The target is a protein from Bacillales with a LuxR-type helix-turn-helix domain, a small fold that typically binds DNA. The site in question is a mostly helical surface with a short loop beside it, and it mixes charged, polar and hydrophobic side chains. The binder is a 92-residue miniprotein that meets it with its second and third helices. Nothing here was tested at the bench: the structures and all changes in binding are computed predictions.

The target sequence is: MKSDGKEYGLTKRELEILNLLSQGIRYKTIASKLYLSNGTVRNYASTLYDKLEVKNQEEAVQKARDTGLLS

The starting binder is: HKLSKKQQKIAIKLGKRSIKFLKEFIKKEPAKEQLAEDAIADANHLIKNAKKNRKAKAIKDAESIIFLLKRLGLAETKEGKKLVKLYKELIN

Computed backbone of the complex, before any changes:
């Protein structure tokens, strides 16, 4: 079953960043692609981890796979 | 290190005024809403980190806000200049 992240309170932007992280794309590259600073991407990652109740990128990606948040 | 009491007040003021300004901007420029919301997200992080006395994180949040204000074309507006001044006071 696919999830759109609403049950975790993920915004469209947060889900977008989660998908990029799951592809192994580095923060610097995400920032360049989205016209953000590195700090902005780190802030979104921190918020994303809080909402998913995980501690780091590896756990966030695993949880996203387990719950069907990834495309 | 830690923010001084004065720096905490400046950081919180910068964050709150940025949010107010960007929300009004979205009303006028809905096409730029996402980038403005990105800056609002940074401003919320700034307020949180300032209240928790996280100096390095608060300064980086403030830098990110200024970066995005420039991308939005807002840094040279009347309010944008006031926000840049608060940032300069924060890092002084």
């Amino acid at each position: 079953m696919k999830s759109d992240g609403k049950e975790y309170g993920l915004t469209k932007r947060e889900l977008e960043i989660l998908n990029l992280l799951s592809q192994g794309i580095r923060y610097k590259t995400i920032a360049s692609k989205l016209y953000l600073s590195n700090g902005t991407v780190r802030n979104y990652a921190s918020t994303l981890y809080d909402k998913l109740e995980v501690k780091n990128q590896e756990e966030a990606v695993q949880k996203a796979r387990d719950t069907g948040l990834l495309s | 290190h830690k923010l001084s009491k004065k720096q905490q007040k400046i950081a919180i003021k910068l964050g709150k005024r940025s949010i107010k300004f960007l929300k009004e901007f979205i009303k006028k420029e809905p096409a730029k809403e996402q980038l403005a919301e990105d800056a609002i997200a940074d401003a919320n992080h700034l307020i949180k980190n300032a209240k928790k006395n996280r100096k390095a994180k608060a300064i980086k949040d403030a830098e990110s806000i200024i970066f995005l204000l420039k991308r939005l074309g807002l840094a040279e507006t009347k309010e944008g200049k006031k926000l840049v001044k608060l940032y300069k006071e924060l890092i002084n």

The binder's second helix runs along the target's helical face. Its Gln34 rests against the target's Arg13, while its Asp38 forms a salt bridge with that arginine, hydrogen-bonds to Tyr44 and lies against Leu36 and Tyr44. Further along, the binder's Ala41 touches the target's Tyr44, its Asp42 hydrogen-bonds to Thr40 and Asn43, and its His45 to Thr47 and the backbone of Asn43.

From the third helix, the binder's Asp61 also hydrogen-bonds to the target's Asn43. The binder's Ser64, Phe67, Leu68 and Arg71 cover the target's loop of Tyr35, Leu36 and Ser37. Each variant below is made from the best design so far and compared with it.

The first variant, His45→Asp/Ser64→Lys/Phe67→Met/Arg71→Ile, is predicted to bind far worse. The model cannot place it on the target with confidence, so there are no new contacts to read. The old side chains supplied hydrogen bonds to the target's Asn43, Thr47, Ser37 and Tyr35, along with an aromatic ring against the loop. Disturbing both helices at once may be too much, though no single substitution can be blamed.

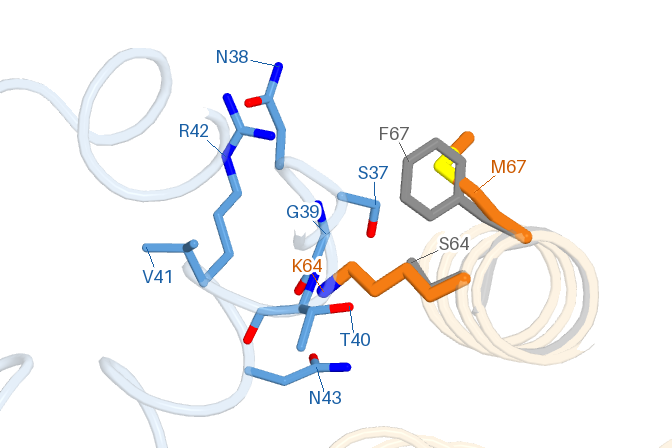
Phe67→Met and Ser64→Lys, laid onto the earlier design's pose near the target's Ser37 through Asn43, with old side chains in gray, new ones in orange and target residues in blue. The close-ups each come from a single predicted structure, whose polar contacts are dashed; the text follows the consensus of the predictions, so the two can differ.

With His45→Phe, the modelled interaction gets stronger. Histidine hydrogen-bonded to the target's Thr47 and the backbone of Asn43, whereas phenylalanine simply lies against Asn43 and Ser46. Elsewhere, the binder's Arg71 loses its bond to the backbone of the target's Tyr35. A gain despite these losses suggests that covering this patch with a broad ring matters more than satisfying its polar groups. Phe45 is carried forward.

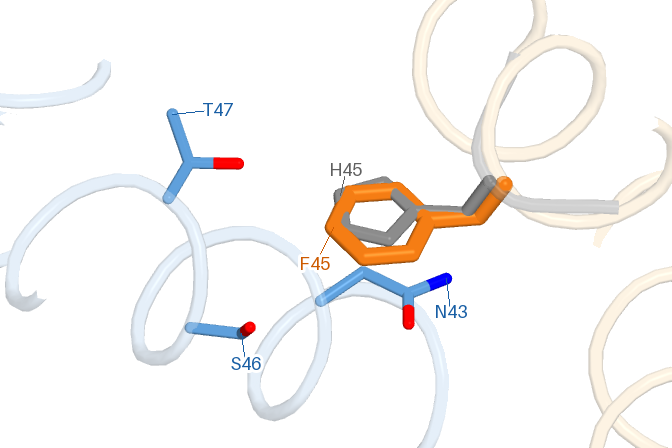
His45→Phe beside the target's Asn43, Ser46 and Thr47.

Leu68→Phe weakens the predicted binding sharply. The ring keeps leucine's contact with the target's Leu36 and reaches Thr40 too, and the binder's Ser64 and Arg71 pick up hydrogen bonds. However, the neighbouring Phe67 comes away from the target's Leu36 and Ser37. The likely trouble is crowding, with the new ring displacing one that was already well seated.

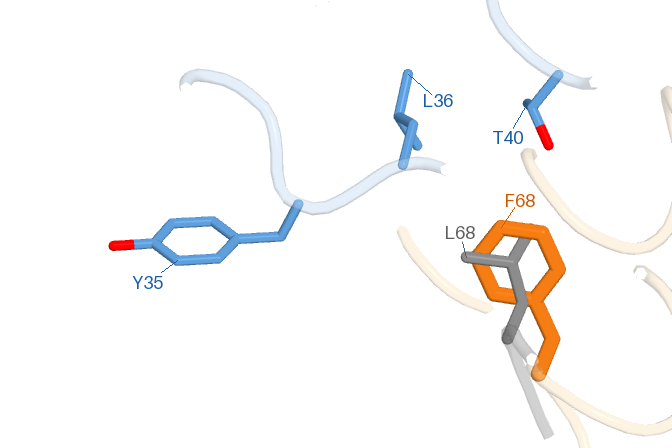
Leu68→Phe with the target's Tyr35, Leu36 and Thr40.

The combination Asp38→Leu/Phe45→Leu/Phe67→Ile/Arg71→Glu is predicted to bind much worse, and no reliable complex emerges. Leucine cannot reproduce Asp38's salt bridge to the target's Arg13 or its hydrogen bond to Tyr44. The binder also gives up the rings that lay against the target's Asn43 and Leu36, and reverses the charge beside Tyr35. Any of these could contribute.

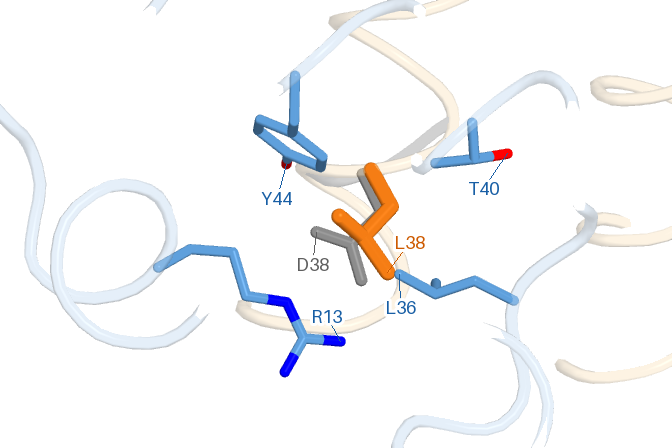
Asp38→Leu, laid onto the earlier design's pose among the target's Arg13, Leu36, Thr40 and Tyr44.

Asp38→Trp, on its own, makes the modelled interaction far weaker. The binder's position again becomes uncertain. Aspartate fitted a compact negative group between the target's Arg13, Leu36 and Tyr44, and tryptophan is both uncharged and much larger. Either difference could hurt, and this time the damage traces to one position.

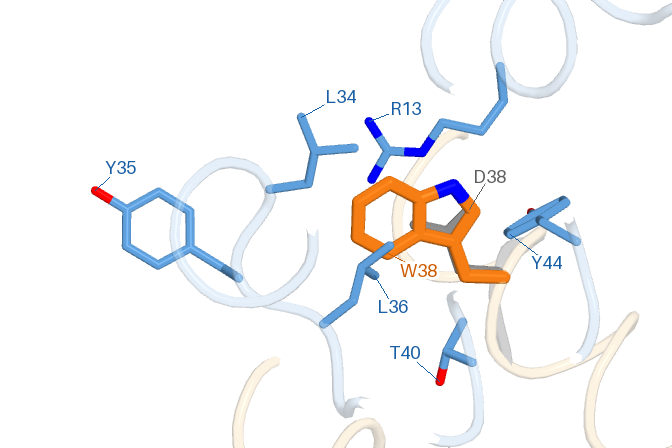
Asp38→Trp, laid onto the earlier design's pose near the target's Arg13, Leu36 and Tyr44.

The Phe45→Lys variant is expected to bind far worse. Lysine still touches the target's Asn43 and even restores a hydrogen bond to Thr47, but the contact with Ser46 goes. A flexible, charged chain is probably a poor stand-in for a flat ring here, and the hydrogen bond evidently does not make up the difference.

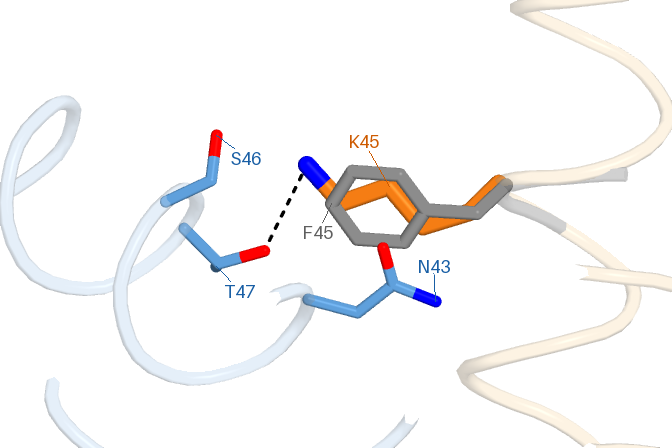
Phe45→Lys next to the target's Asn43, Ser46 and Thr47.

Gln34→Asn brings a large drop in predicted binding. Glutamine leaned on the target's Arg13, while asparagine, with the same amide on a chain one carbon shorter, keeps no lasting hold on the target. Reach seems to matter, perhaps because glutamine helps steady the arginine that the binder's Asp38 pairs with, although one lost contact is a thin explanation for so large an effect.

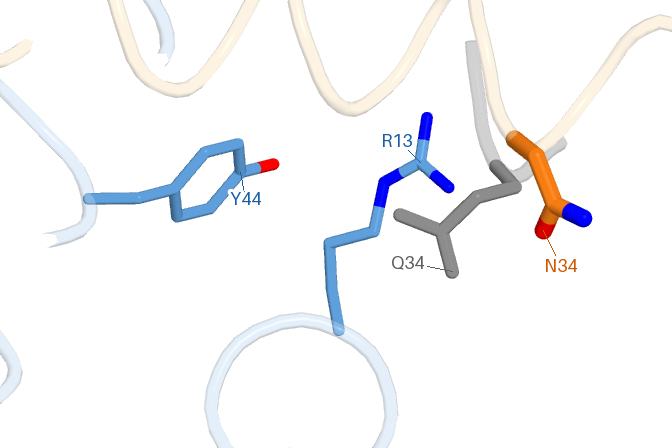
Gln34→Asn with the target's Arg13 and Tyr44.

For Asp38→His, the prediction is much worse binding. The model finds no dependable way to dock this variant. Histidine is smaller than tryptophan and can form hydrogen bonds, but it is still bulkier than aspartate and offers no negative charge to the target's Arg13. Polarity alone does not appear to be enough at this position.

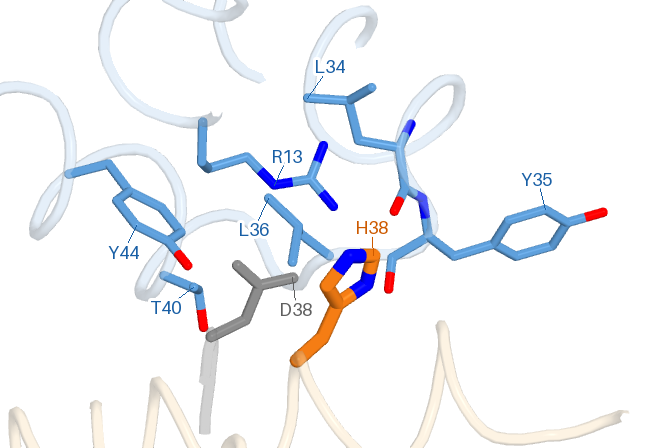
Asp38→His among the target's Arg13, Leu36, Thr40 and Tyr44.

Ala41→Phe is predicted to bind better. Alanine's methyl group reached only the target's Tyr44, whereas the ring spreads across Asn43, Tyr44 and Thr47. The binder's Phe45 slips off the target's Ser46, but the trade is favorable, presumably because the larger side chain fills space that alanine left empty. The best design so far now has phenylalanine at both 41 and 45.

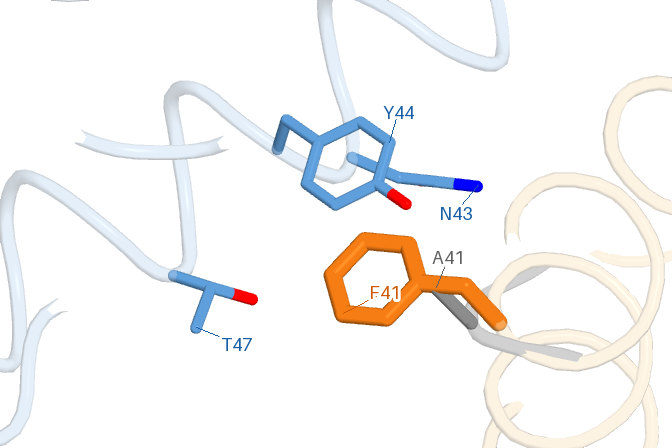
Ala41→Phe against the target's Asn43, Tyr44 and Thr47.

Phe41→Met leaves the modelled interaction about the same. Methionine stays against the target's Asn43 and Tyr44 and exchanges Thr47 for Thr40. Meanwhile the binder's Phe45 recovers its contact with Ser46, and Arg71 its bond to the backbone of Tyr35. Position 41 therefore seems to need some bulk, though not necessarily a ring. With nothing gained, Phe41 stays.

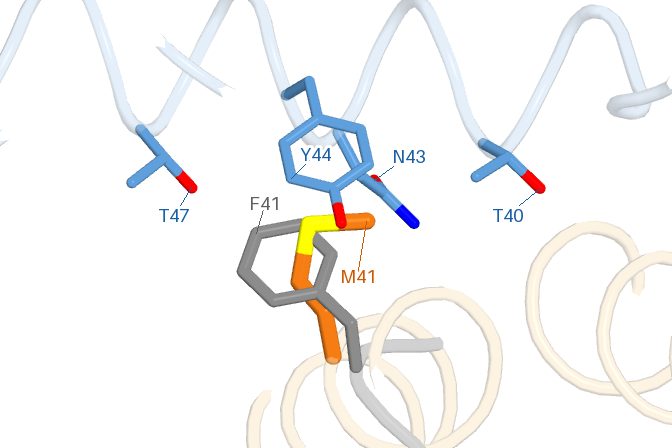
Phe41→Met with the target's Thr40, Asn43, Tyr44 and Thr47.

Phe41→Tyr/Asp42→Gly/Leu68→Met/Arg71→Glu produces a far weaker modelled interaction. Tyrosine keeps the ring's contacts and adds a hydrogen bond to the target's Thr47, and methionine still meets Leu36. The visible losses lie elsewhere: glycine drops Asp42's hydrogen bonds to the target's Thr40 and Asn43, and Glu71 only grazes Tyr35. Glycine also tends to destabilize helices. That makes position 42 a plausible suspect, but the substitutions are not separated.

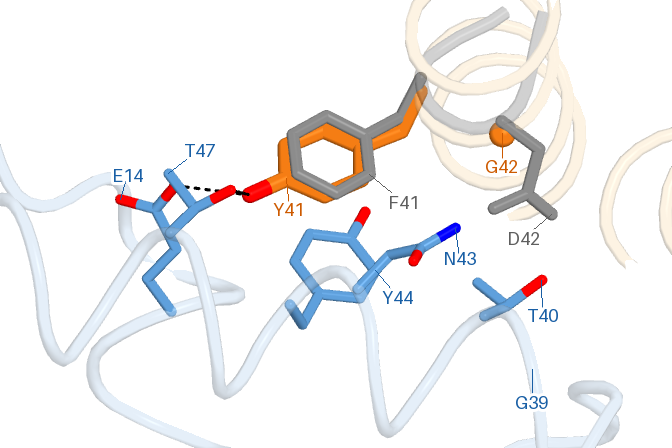
Phe41→Tyr and Asp42→Gly near the target's Thr40, Asn43, Tyr44 and Thr47.

With Leu35→Gln/Phe41→His/Phe45→Trp/Leu68→Gly, the binder is predicted to bind better. His41 remains against the target's Asn43 and Tyr44 and hydrogen-bonds to Thr47. Trp45 covers Asn43 and Ser46 and also bonds to Thr47 and the backbone of Asn43, combining the coverage of phenylalanine with the polar links of the original histidine.

Neither Gln35 nor Gly68 holds on to the target. The binder's Leu35 had only brushed it, but Leu68 lay against the target's Leu36, so that contact appears dispensable in this setting. Rings that can also hydrogen-bond are an appealing explanation for the gain, yet the credit belongs to the whole set. All four substitutions are carried forward.

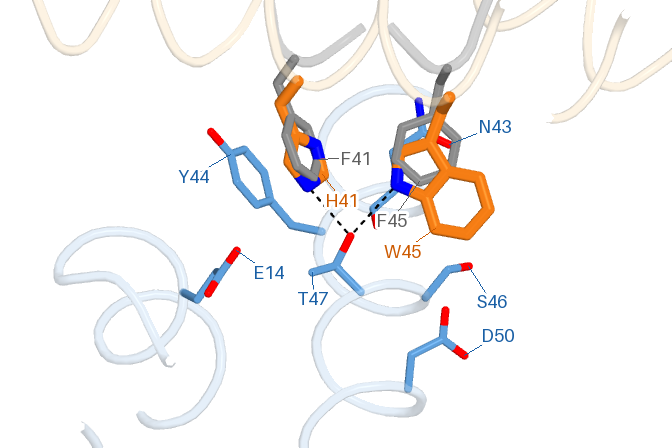
Phe41→His and Phe45→Trp facing the target's Asn43, Tyr44, Ser46 and Thr47.

Gln34→Arg makes the predicted binding worse. Arginine is long enough to keep glutamine's contact with the target's Arg13, but it puts one positive charge beside another. Repulsion is the natural reading. Taken with the asparagine result, it suggests that this position needs reach without a positive charge.

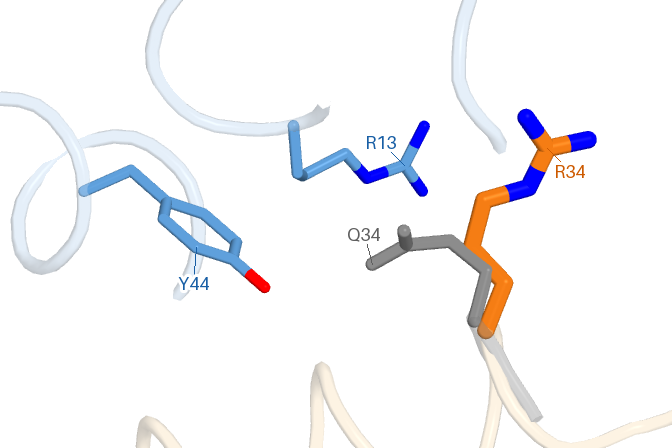
Gln34→Arg beside the target's Arg13 and Tyr44.

Predicted binding is essentially unchanged by Ala31→Lys/Lys32→Leu/His41→Leu/Phe67→His. Positions 31 and 32 sit in a binder loop and do not engage the target before or after. Leu41 still rests on the target's Asn43 and Tyr44 without the bond to Thr47, and His67 takes over phenylalanine's place against Leu36 and Ser37. Unless opposing effects cancel, both interface positions tolerate different chemistry as long as the surface stays covered. The set is not kept.

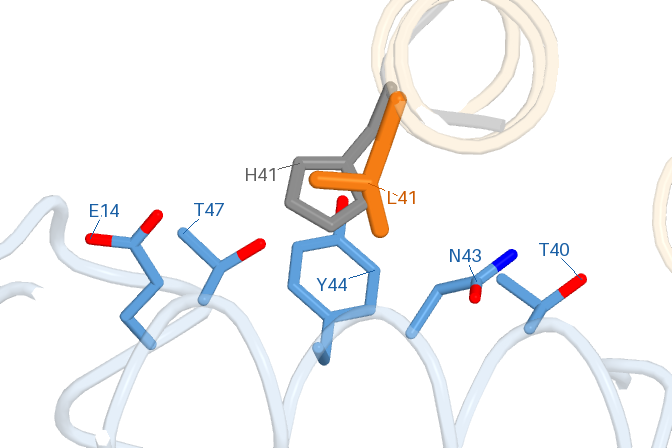
His41→Leu near the target's Thr40, Asn43, Tyr44 and Thr47.

Glu37→Asp makes no real difference to the modelled interaction. Both acids sit at the margin of the interface, in only glancing contact with the target's Tyr44. Shortening a side chain that does so little, while keeping its charge, would be expected to go unnoticed. The binder retains Glu37.

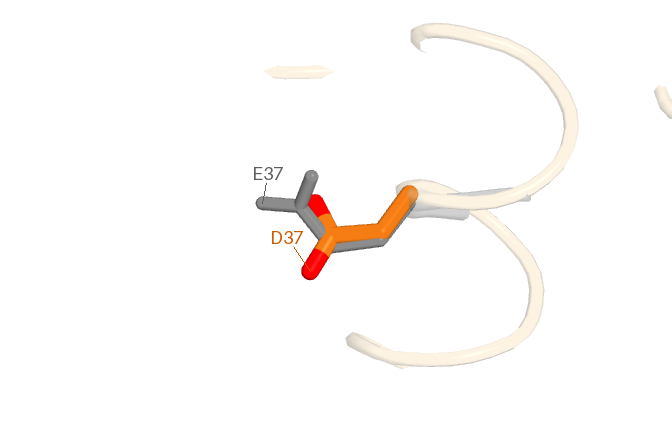
Glu37→Asp, with no target residue close enough to be drawn.

The variant Gln34→Asp/His41→Thr/Asp42→Leu/Phe67→Val is predicted to bind far worse. Its placement is too uncertain to yield contacts. It shortens the side chain that reached the target's Arg13, replaces the rings over Tyr44 and Leu36 with small branched residues, and removes the carboxylate that bonded to Thr40 and Asn43. This is another poor result involving Asp42, again mixed with other changes.

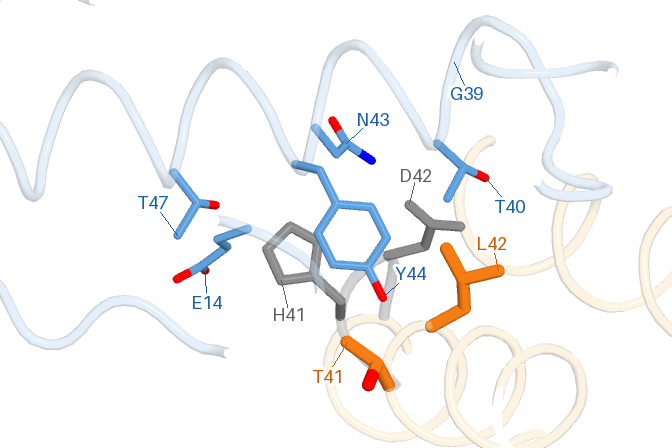
His41→Thr and Asp42→Leu with the target's Thr40, Asn43, Tyr44 and Thr47.

The modelled interaction gets weaker with Ser64→Phe. Serine hydrogen-bonded to the target's Ser37, and phenylalanine gives that up to lie against Gly39. Added bulk helped at position 41, but here a small hydroxyl seems better matched to the place where the target's loop turns into a helix.

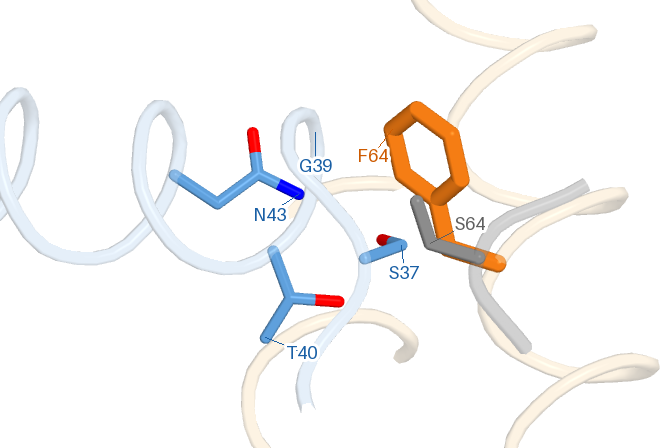
Ser64→Phe near the target's Ser37, Gly39, Thr40 and Asn43.

Asp38→Asn is predicted to bind worse. Asparagine has nearly the same shape as aspartate, and it hydrogen-bonds to the target's Arg13 and Tyr44 while still touching Leu36. The salt bridge is gone, however, as is the close packing against Tyr44. Since the penalty is milder than with histidine or tryptophan, compact shape and negative charge probably both contribute.

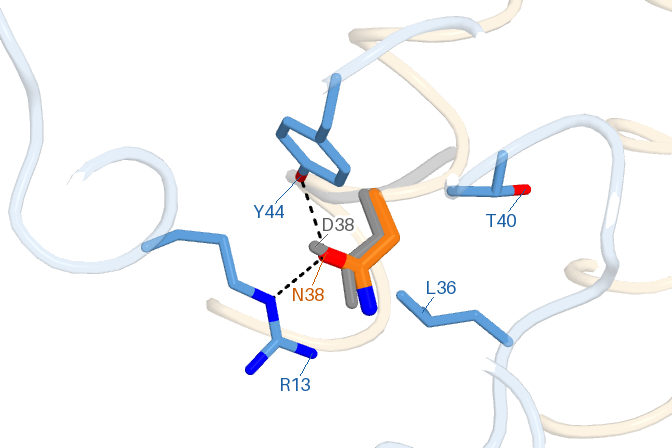
Asp38→Asn among the target's Arg13, Leu36, Thr40 and Tyr44.

Trp45→Val lowers the predicted binding. Valine still touches the target's Asn43, but it loses the contact with Ser46 and the hydrogen bonds to Thr47 and the Asn43 backbone. Because phenylalanine did well without those bonds, the lost surface coverage is likely an important part of the cost. Trp45 stays.

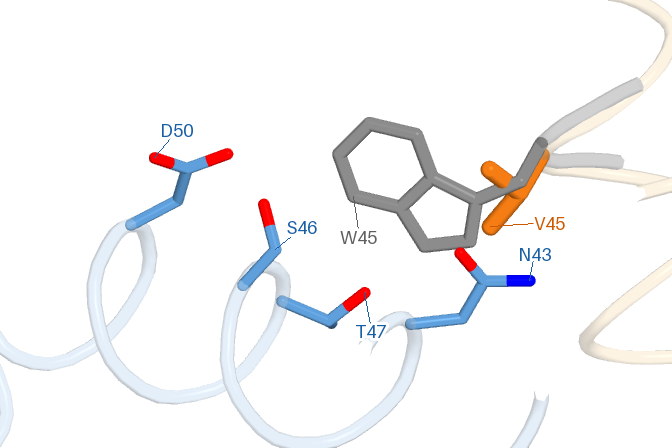
Trp45→Val with the target's Asn43, Ser46, Thr47 and Asp50.

The best design overall is the starting binder with Leu35→Gln/Ala41→His/His45→Trp/Leu68→Gly. It is predicted to bind far better than the start, and its interface is modelled with confidence. That model also shows a salt bridge from the binder's unchanged Lys48 to the target's Asp50.

Its sequence is: HKLSKKQQKIAIKLGKRSIKFLKEFIKKEPAKEQQAEDAIHDANWLIKNAKKNRKAKAIKDAESIIFGLKRLGLAETKEGKKLVKLYKELIN

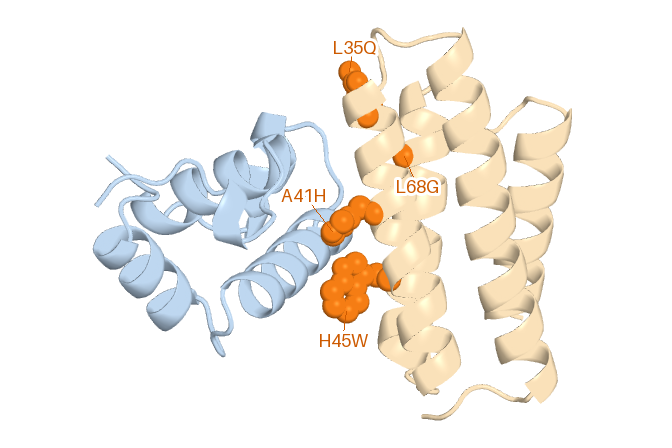
The final complex, with the target in pale blue, the binder in pale orange and the side chains that differ from the start as orange spheres.

For this target, the predictions favor a binder that meets Arg13 with a compact acid at position 38 and a long, neutral glutamine at 34. Every replacement tried alone at either position weakens the modelled interaction. Over the target's Asn43, Tyr44, Ser46 and Thr47, they favor coverage. Position 45 does best with a large aromatic ring, while position 41 benefits from more bulk than alanine and appears to accept phenylalanine, methionine, histidine or leucine.

Around that core, the predictions favor serine at binder position 64 for its bond to the target's Ser37. Asp42 and a ring at 67 look worth keeping, though they were changed only alongside other residues. The things to avoid are bulk or loss of charge at 38, a shorter or positive side chain at 34, lysine or valine at 45, and phenylalanine at 64 or 68, where extra bulk appears to cost contacts the binder already had.